Engineer: The target is the RelE toxin of the RelE/RelB toxin-antitoxin system, from an unclassified Rhizobium, and the binder is a nanobody. Residue numbers simply count along each chain.
Target sequence: MQTVIQTQTFLVQAKRCGLSDDELQDILAVIAADPEGGDLMPGTGGARKLRHAREGHGKRGGFRTIHYFGGGDIPVFALAIYGKNDKGNISKAEQNELARILPRLADAYRQRKTRA
Starting binder sequence: QVQLQESGGGLVQAGGSLTLSCAVSGLTSSNYLTGWFRQAPGKEREFVAAIDWKGGSTYYTDSVKGRFTISRDNAKNTVFLQMNSLKPEDTAVYYCAALPNGRGMFPYEEVLYDYWGQGTQVTVSS

Here is the predicted structure of the unmutated complex.
Amino acid sequence: MQTVIQTQTFLVQAKRCGLSDDELQDILAVIAADPEGGDLMPGTGGARKLRHAREGHGKRGGFRTIHYFGGGDIPVFALAIYGKNDKGNISKAEQNELARILPRLADAYRQRKTRA
Amino acid sequence: QVQLQESGGGLVQAGGSLTLSCAVSGLTSSNYLTGWFRQAPGKEREFVAAIDWKGGSTYYTDSVKGRFTISRDNAKNTVFLQMNSLKPEDTAVYYCAALPNGRGMFPYEEVLYDYWGQGTQVTVSS
Repeated sequence: MQTVIQTQTFLVQAKRCGLSDDELQDILAVIAADPEGGDLMPGTGGARKLRHAREGHGKRGGFRTIHYFGGGDIPVFALAIYGKNDKGNISKAEQNELARILPRLADAYRQRKTRA
Repeated sequence: QVQLQESGGGLVQAGGSLTLSCAVSGLTSSNYLTGWFRQAPGKEREFVAAIDWKGGSTYYTDSVKGRFTISRDNAKNTVFLQMNSLKPEDTAVYYCAALPNGRGMFPYEEVLYDYWGQGTQVTVSS
């Protein structure tokens, strides 16, 4: 069971998706229980895409999350969330952006844990 | 050396307007995301607005949406934040920041911005 940190981008996107508090907690619990779950996203340096069914809506109302598990020494990062109907696949440019930023998120958190 | 220089801060009455400028120099590419962040006394620094260079996409925190406008002048390598209908809650030091090759996927995350200005004080009196 890993700690999950929500990025500000994830928080903004979750609000736009209209998630209830219960729905959000369920999504975070799924990620926390299996940080290596979901599909590795090629070219991102370790981001994972995971599908979540929405209660009472079947496959049409589901969400997709992007998270990053960089090792047991840091929390899992919940990076993005979007409705299945709002966005298909992320673009190559977005994949490249993830590859650039994931190490920076990990490094920033590790530095915050250690005294300078 | 990359430098970001903010200007345009000051004291203004509630309901008033200010325009902040961020002059960007020293970057080897014009492909960068520029953001504005602010820090009120005793609070953590928070995202305000961002603009990319290629598509002109803009991003705003909810509390400023409709009141603040971010824009870019490519000829001057300058990014502007037009702040209208200012409230005392907008009082803060405002920082500009740049992320080379940023595509606006994560515009809200201050930890991801590489370069920062020194900040400019905005004070909104009631």
Whatever we call a binding effect here is a computer prediction, and the structures are computed too, not measured.

The first mutant carries Tyr108Phe and Tyr113Phe, both in CDR3. In the starting design, Tyr108 lies against the target's Gln8, Thr9 and Val12, while Tyr113 only grazes the target's Arg104. How does this pair look for binding?

Analyst: Poor; binding is predicted to deteriorate, so the starting design remains the incumbent. Phe108 still covers the same three target residues, and Phe113 has no lasting contact. Both mutations remove a hydroxyl, so lost polar character may be the cost, though the contacts don't show which position matters.

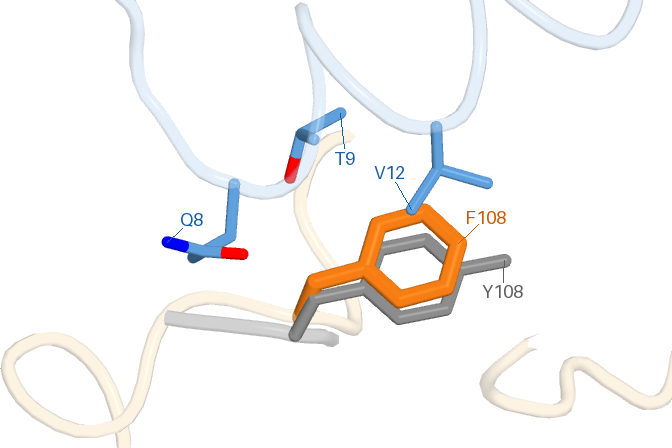
Tyr108Phe beside the target's Gln8, Thr9 and Val12, with the old side chain in gray, the new one in orange and the target's residues in blue. Dashes in these pictures mark polar contacts in a single prediction; the text goes by what most predictions agree on, which may be fewer bonds.

Engineer: Next, three CDR3 mutations together: Met105Leu, Phe106Gln and Glu109His. Met105 rests on the target's Glu94, Glu97 and Leu98, and its backbone hydrogen-bonds to Glu97. Phe106 sits among Thr9, Leu79, Leu98 and Ile101. Glu109 touches Thr7 and Gln8, and hydrogen-bonds to Thr9 and to the backbone of Gln8 and Thr9. Does the triple change strengthen how the binder holds onto the target?

Analyst: No, predicted binding gets much weaker, and the incumbent stays. The model finds no trustworthy placement for the mutant, so there are no new contacts to read. A plausible factor is polar Gln replacing an aromatic ring among greasy target residues, but the three mutations can't be separated.

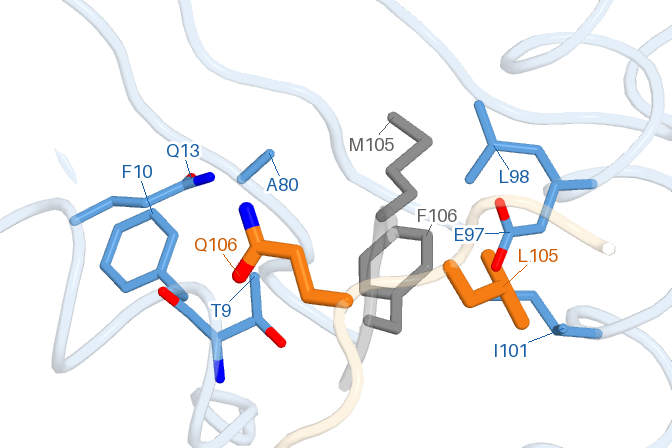
Phe106Gln and Met105Leu laid onto the earlier design's pose, near the target's Thr9, Glu97, Leu98 and Ile101.

Engineer: Now Asn101Thr with Glu109Asp, again in CDR3. Asn101 just brushes the target's Arg100; Glu109 has the contacts with Thr7, Gln8 and Thr9 I described. Is this variant going to bind the target worse?

Analyst: No, better, according to the prediction, and it becomes the incumbent. Yet the contacts at both positions read the same as before: Thr101 still brushes Arg100, and Asp109 keeps every hydrogen bond Glu109 had. Asp retains the negative charge on a shorter side chain, which evidently suffices here, but the listed contacts don't explain the gain.

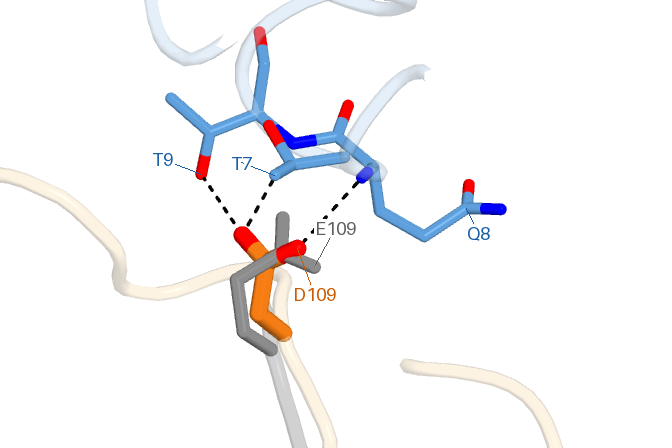
Glu109Asp beside the target's Thr7, Gln8 and Thr9.

Engineer: On that new incumbent, take Pro100Asp and Tyr108Val. Pro100 is a CDR3 residue skimming the target's Arg100. Tyr108 covers Gln8, Thr9 and Val12, and now also hydrogen-bonds to Arg16. What consequence does the pair have for binding?

Analyst: Binding is predicted to become much weaker, and the incumbent holds. Val108 still meets Gln8, Thr9 and Val12, but the hydrogen bond to the target's Arg16 is gone. Asp100 only skims Arg100, as Pro did. Val is smaller than Tyr and has no hydroxyl, which may account for part of the loss; Pro100Asp may share the blame.

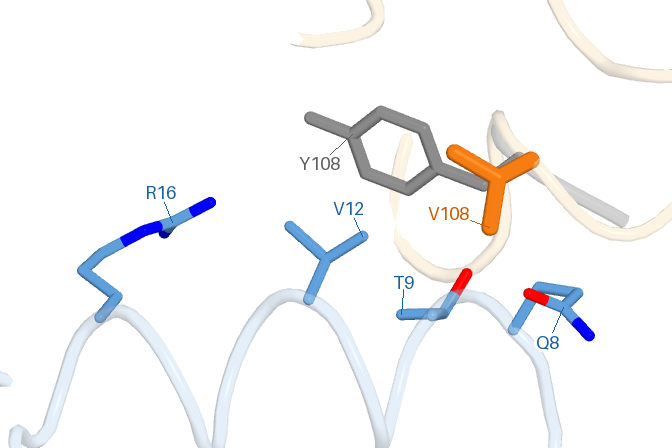
Tyr108Val near the target's Gln8, Thr9, Val12 and Arg16.

Engineer: Arg103Thr and Leu112Ala come next, both trimming CDR3 side chains. Arg103 lies on the target's Ala93, with a backbone hydrogen bond to Glu97. Leu112 lies on Ile101, with a backbone hydrogen bond to Arg104. Does this improve binding, or is it a liability?

Analyst: It improves predicted binding, and this mutant is the new incumbent. Thr103 touches Ala93 and Glu94, keeps the backbone bond to Glu97 and adds another hydrogen bond to that residue. Ala112 stays on Ile101 but loses its backbone bond, while neighboring Val111 now rests on the target's Arg104 and Leu105. Thr's small polar side chain may suit the spot beside Glu97, though the mutations arrive together.

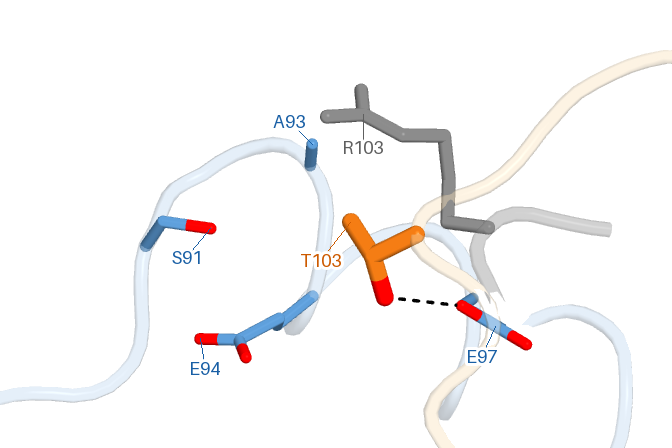
Arg103Thr beside the target's Ser91, Ala93, Glu94 and Glu97.

Engineer: Now two tryptophans in CDR3: Leu99Trp and Tyr108Trp. Leu99 makes only passing contact with the target's Glu97 and Arg100. Tyr108 has its contacts with Gln8, Thr9 and Val12, plus the Arg16 hydrogen bond. How does this look for binding?

Analyst: Poor; binding is expected to weaken, and the incumbent stays. That happens despite more contact: Trp99 hydrogen-bonds to Glu97 and lies against it and Arg100, while Trp108 covers Gln8, Thr9, Val12 and Arg16. What goes missing is the hydrogen bond to the target's Arg16. Trp's extra bulk may also fit poorly, but the contacts don't settle it.

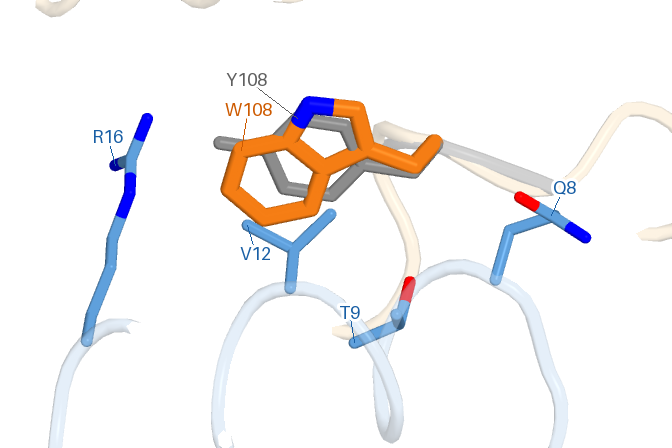
Tyr108Trp near the target's Gln8, Thr9, Val12 and Arg16.

Engineer: Leu99Arg with Phe106Lys puts two positive charges into CDR3. Leu99 is the residue grazing the target's Glu97 and Arg100. Phe106 sits against Thr9, Leu79, Glu97, Leu98 and Ile101. Does the pair strengthen how the binder holds on?

Analyst: No, binding is predicted to get much weaker, and the incumbent is kept. The computed pose can't be relied on, so the new contacts are unknown. A charged Lys is a likely misfit where Phe106 met Leu79, Leu98 and Ile101, though Leu99Arg could contribute.

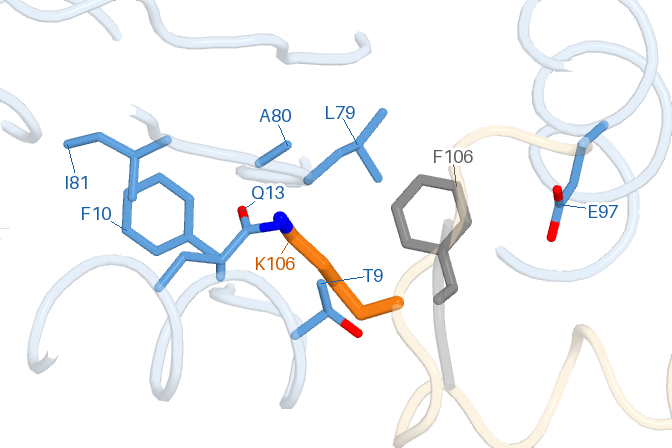
Phe106Lys laid onto the earlier design's pose, near the target's Thr9, Leu79, Ile81 and Glu97.

Engineer: Leu99Arg again, now with Phe106Leu and Asp114Gln. Leu99 and Phe106 have the contacts just described. Asp114, near the end of CDR3, forms salt bridges with the target's Arg100 and Arg104. Is this variant going to bind the target worse?

Analyst: Yes, much worse by the prediction, and the incumbent stands. Once more the mutant has no dependable pose. Gln is uncharged and can't form a salt bridge with either arginine, which probably hurts, but Phe106 also loses its ring and Leu99Arg is present, so the cause stays shared.

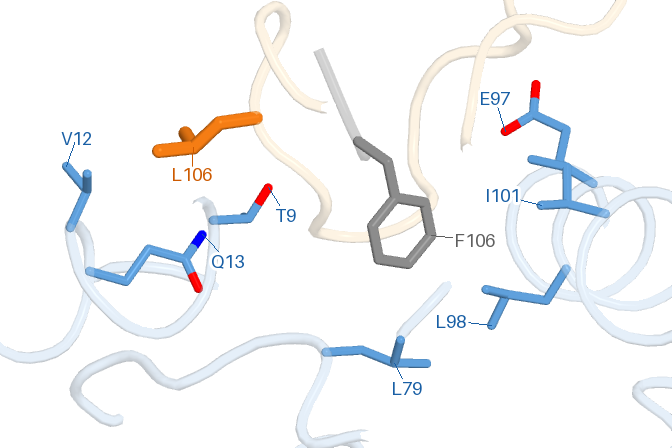
Phe106Leu near the target's Thr9, Leu79, Leu98 and Ile101.

Engineer: Tyr113Phe returns, this time with Asp114Gly. In the incumbent, Tyr113 grazes the target's Arg104, and Asp114 holds its salt bridges with Arg100 and Arg104. What consequence does this have for binding?

Analyst: Binding is predicted to become weaker, so the incumbent doesn't change. Phe113 gains a backbone hydrogen bond to Arg104, but Gly114 merely brushes that arginine. Losing the negative charge opposite two positive target residues is the likeliest reason, with Tyr113Phe not ruled out.

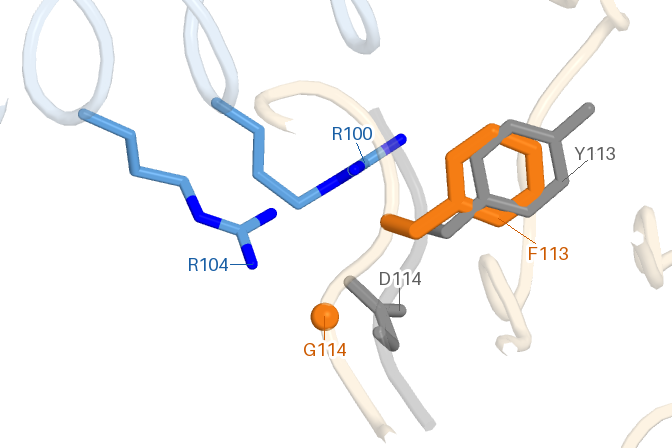
Asp114Gly and Tyr113Phe beside the target's Arg100 and Arg104.

Engineer: Gly102His and Asp109Thr are next, both in CDR3. Gly102 has only slight contact with the target's Glu97. Asp109 touches Thr7 and Gln8, and hydrogen-bonds to Thr9 and to the backbone of Gln8 and Thr9. Does the pair improve binding, or is it a liability?

Analyst: Neither; it is predicted to be about neutral, and the incumbent is retained. His102 meets Glu97 as lightly as Gly did. Thr109 gives up all of Asp109's contacts and only skims the target's Leu105. Phe106 also leaves Thr9, and Tyr108 loses its bond to Arg16. In return, Thr103 reaches Glu97 and Met105 gains a backbone hydrogen bond to Thr9. These gains may offset the losses.

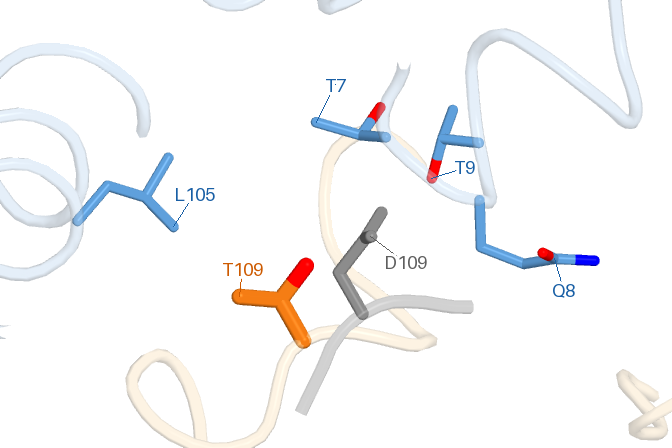
Asp109Thr near the target's Thr7, Gln8, Thr9 and Leu105.

Engineer: Then Leu99Phe with Gly104Ser. Leu99 still has only its passing contact with the target's Glu97 and Arg100, and Gly104 makes a backbone hydrogen bond to Glu97. How does it look for binding?

Analyst: Unremarkable, with predicted binding about unchanged and the incumbent kept. Phe99 lies firmly against Glu97 and Arg100, and Ser104 hydrogen-bonds to Glu97, but Thr103 loses its own hydrogen bond there. One polar contact to Glu97 seems to replace another, which would fit the flat result.

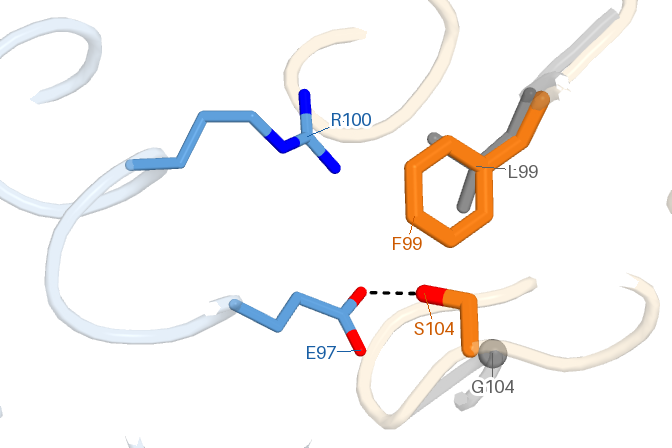
Leu99Phe and Gly104Ser beside the target's Glu97 and Arg100.

Engineer: Now a CDR3 triple: Gly104Asn, Tyr108Asn and Val111Arg. Gly104 has its backbone bond to Glu97, and Tyr108 its contacts with Gln8, Thr9, Val12 and Arg16. Val111 lies on the target's Arg104 and Leu105, with a backbone hydrogen bond to Arg104. Does this strengthen how the binder holds onto the target?

Analyst: No, the prediction is much weaker binding, and the incumbent survives. No believable pose emerges. Val111Arg brings a positive charge close to the target's Arg104, where repulsion is plausible, but the triple doesn't isolate it from the other two mutations.

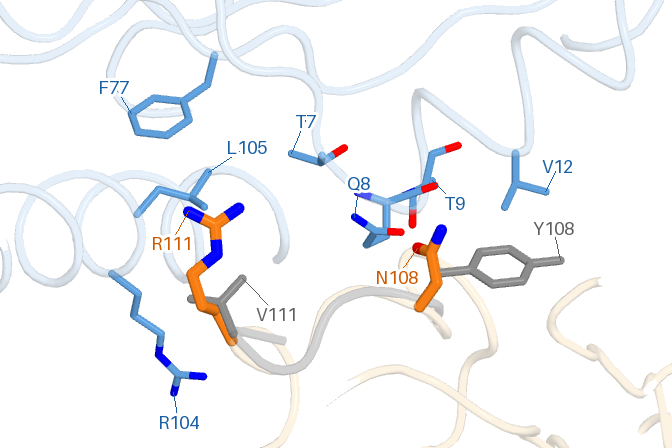
Val111Arg and Tyr108Asn laid onto the earlier design's pose, near the target's Gln8, Thr9, Val12, Arg104 and Leu105.

Engineer: Asp52Lys, Leu99Tyr and Val111Ile go in together. Asp52, in CDR2, has no lasting contact with the target. Leu99 grazes Glu97 and Arg100, and Val111 has the Arg104 and Leu105 contacts just mentioned. Is this variant going to bind the target worse?

Analyst: No, better, as predicted, and it takes over as the incumbent. Lys52 still doesn't engage the target. Tyr99 now lies against Glu97 and hydrogen-bonds to it. Ile111 keeps Arg104 and its backbone bond but leaves Leu105, while Pro100 settles against Arg100. Tyr's mix of ring and hydroxyl may suit Glu97, though no mutation here is tested alone.

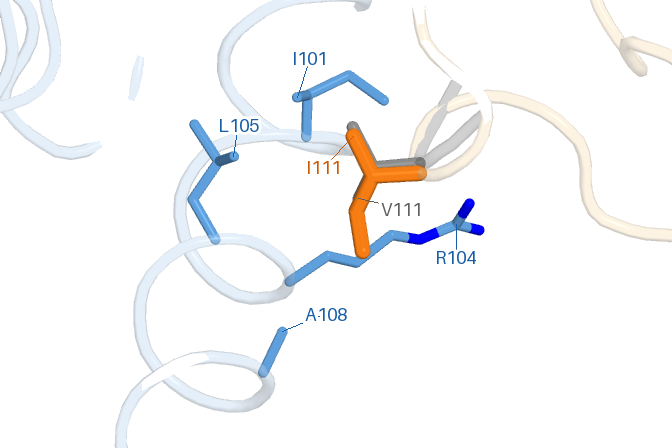
Val111Ile near the target's Ile101, Arg104, Leu105 and Ala108.

Engineer: On this incumbent, Pro100Asp comes back, paired with Asp109Thr. Pro100 now rests on the target's Arg100, and Asp109 retains its contacts with Thr7, Gln8 and Thr9. What consequence does the pair have for binding?

Analyst: Binding is predicted to become much weaker, leaving the incumbent in place. Asp100 makes a backbone hydrogen bond to Arg100 but no salt bridge. Thr109 keeps hydrogen bonds to Thr9 and its backbone, yet loses Thr7 and Gln8. Thr103 and Ala112 gain backbone bonds to Glu97 and Arg104, while Thr101 loses its bond to Glu97. Thr's missing charge may matter at 109, but the drop can't be assigned to either mutation.

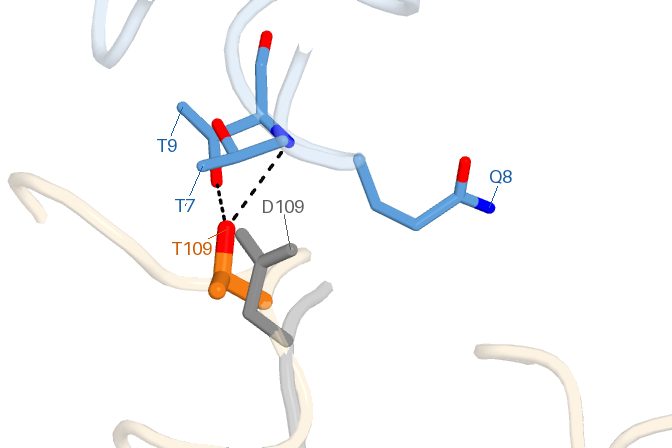
Asp109Thr beside the target's Thr7, Gln8 and Thr9.

Engineer: Next, Phe106Leu and Tyr108Ser. Phe106 nestles among the target's Thr9, Leu79, Glu97, Leu98 and Ile101; Tyr108 covers Gln8, Thr9 and Val12 and hydrogen-bonds to Arg16. Does this improve binding, or is it a liability?

Analyst: It's a serious liability in the prediction, and the incumbent stays. The mutant's pose is too uncertain to interpret. Two neighboring aromatic rings disappear at once, and the smaller replacements probably can't cover the same surface.

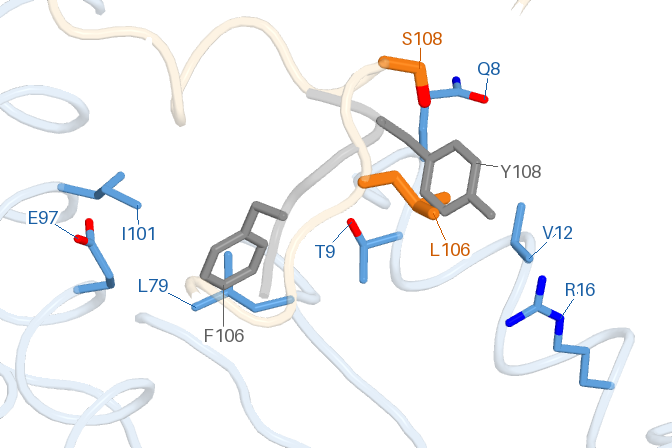
Phe106Leu and Tyr108Ser near the target's Thr9, Val12, Arg16, Leu79 and Ile101.

Engineer: Tyr99Pro and Asp114Ile follow. Tyr99 lies on the target's Glu97 and hydrogen-bonds to it, and Asp114 has salt bridges with Arg100 and Arg104. How does this look for binding?

Analyst: Poor; binding is predicted to weaken, and the incumbent remains. Pro99 loses the target altogether, and Ile114 lies against Arg104 without a salt bridge. Gly104 and Met105 gain backbone bonds to Glu97, and Ala112 reaches Ile101, but Phe106 leaves Glu97. Greasy Ile can't answer the arginines' charge, a likely part of the loss.

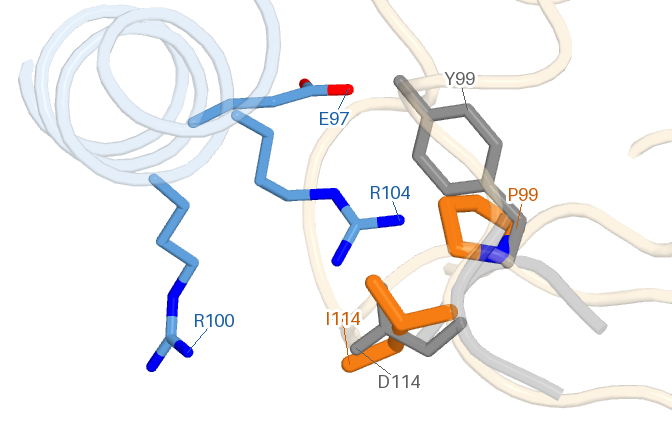
Asp114Ile and Tyr99Pro beside the target's Glu97, Arg100 and Arg104.

Engineer: Thr103Arg and Ala112Leu would restore the starting residues at both positions. Thr103 now touches the target's Ala93, and Ala112 makes a backbone hydrogen bond to Arg100. Does this strengthen how the binder holds on?

Analyst: No, binding is predicted to get much weaker, so the incumbent is unchanged. Arg103 covers Ala93 and Glu94 with a backbone bond to Glu97, and Leu112 reaches Ile101. Gly104 and Met105 also gain backbone bonds to Glu97, while Pro100 leaves Arg100 and Phe106 leaves Glu97. The contacts don't explain so large a drop; the added bulk may disturb the neighbors.

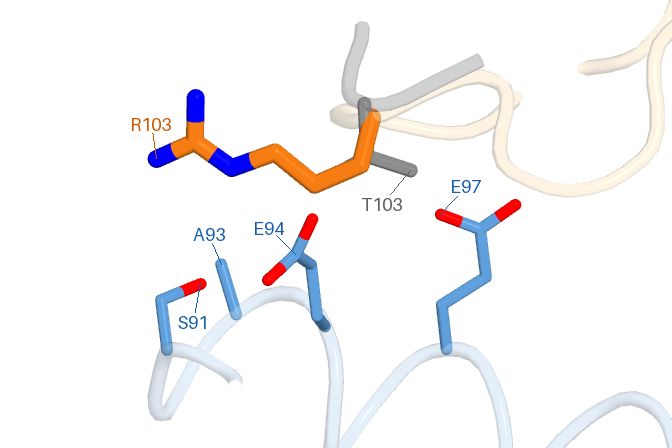
Thr103Arg beside the target's Ser91, Ala93, Glu94 and Glu97.

Engineer: And Thr101Gly with Tyr113Met? Thr101 hydrogen-bonds to the target's Glu97, while Tyr113 has no lasting contact in this incumbent. Is this variant going to bind the target worse?

Analyst: Yes, worse, by the prediction, and the incumbent is kept. Gly101 only grazes Glu97 and Arg100, and Met113 skims Arg104. Pro100 and Thr103 gain backbone bonds to Arg100 and Glu97, Ala112's shifts from Arg100 to Arg104, Pro100 stops resting on Arg100, and Asp109 leaves Thr7. Gly has no side chain to replace Thr's hydrogen bond, a reasonable partial explanation.

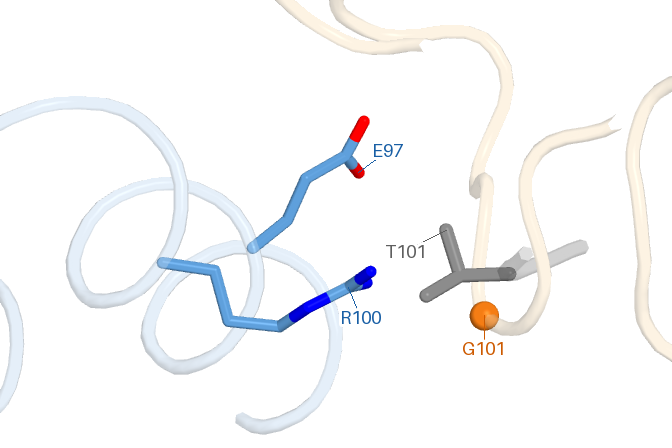
Thr101Gly beside the target's Glu97 and Arg100.

Engineer: So which design finishes best?

Analyst: The mutant that added Asp52Lys, Leu99Tyr and Val111Ile, on top of Asn101Thr, Glu109Asp, Arg103Thr and Leu112Ala. It is predicted to bind far better than the starting design.
Final binder sequence: QVQLQESGGGLVQAGGSLTLSCAVSGLTSSNYLTGWFRQAPGKEREFVAAIKWKGGSTYYTDSVKGRFTISRDNAKNTVFLQMNSLKPEDTAVYYCAAYPTGTGMFPYDEIAYDYWGQGTQVTVSS

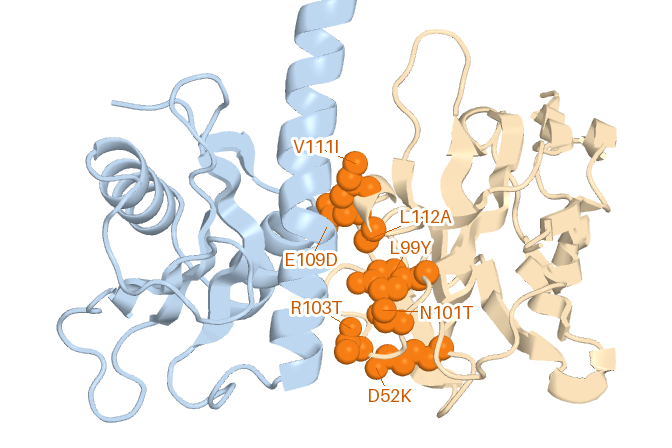
The whole final complex, with the target in pale blue, the binder in pale orange and the side chains that differ from the start as orange spheres.

Engineer: What does this target want from a binder?

Analyst: The predictions favor a CDR3 that combines aromatic cover with well-placed negative charge. Position 106 wants Phe against the target's Leu79, Leu98 and Ile101: every mutant with Gln, Lys or Leu there falls far behind, though always with other mutations. Position 108 favors Tyr, which covers Gln8, Thr9 and Val12 and can bond to Arg16; Phe, Trp, Val, Asn and Ser all appear in losing mutants.

Position 114 favors Asp, facing Arg100 and Arg104, since Gln, Gly and Ile each accompany a loss. At 109, Asp looks suitable beside Thr7, Gln8 and Thr9, but Thr is neutral in one pairing and part of a large loss in another, so the need is less certain.

Around the target's Glu97, Tyr at 99 and Thr at 101 look useful, while Thr at 103 and Ala at 112 beat Arg and Leu in both directions, always as a pair. At 111, Val and Ile both serve.

What to avoid is positive charge at 106 or beside Arg104, loss of the acid at 114, and Asp at 100, which figures in two large losses: being near an arginine doesn't guarantee a salt bridge. Asp62, in the framework, pairs with the target's Lys15 throughout the start and final designs, but no mutation tests it, so keeping it is only a sensible default.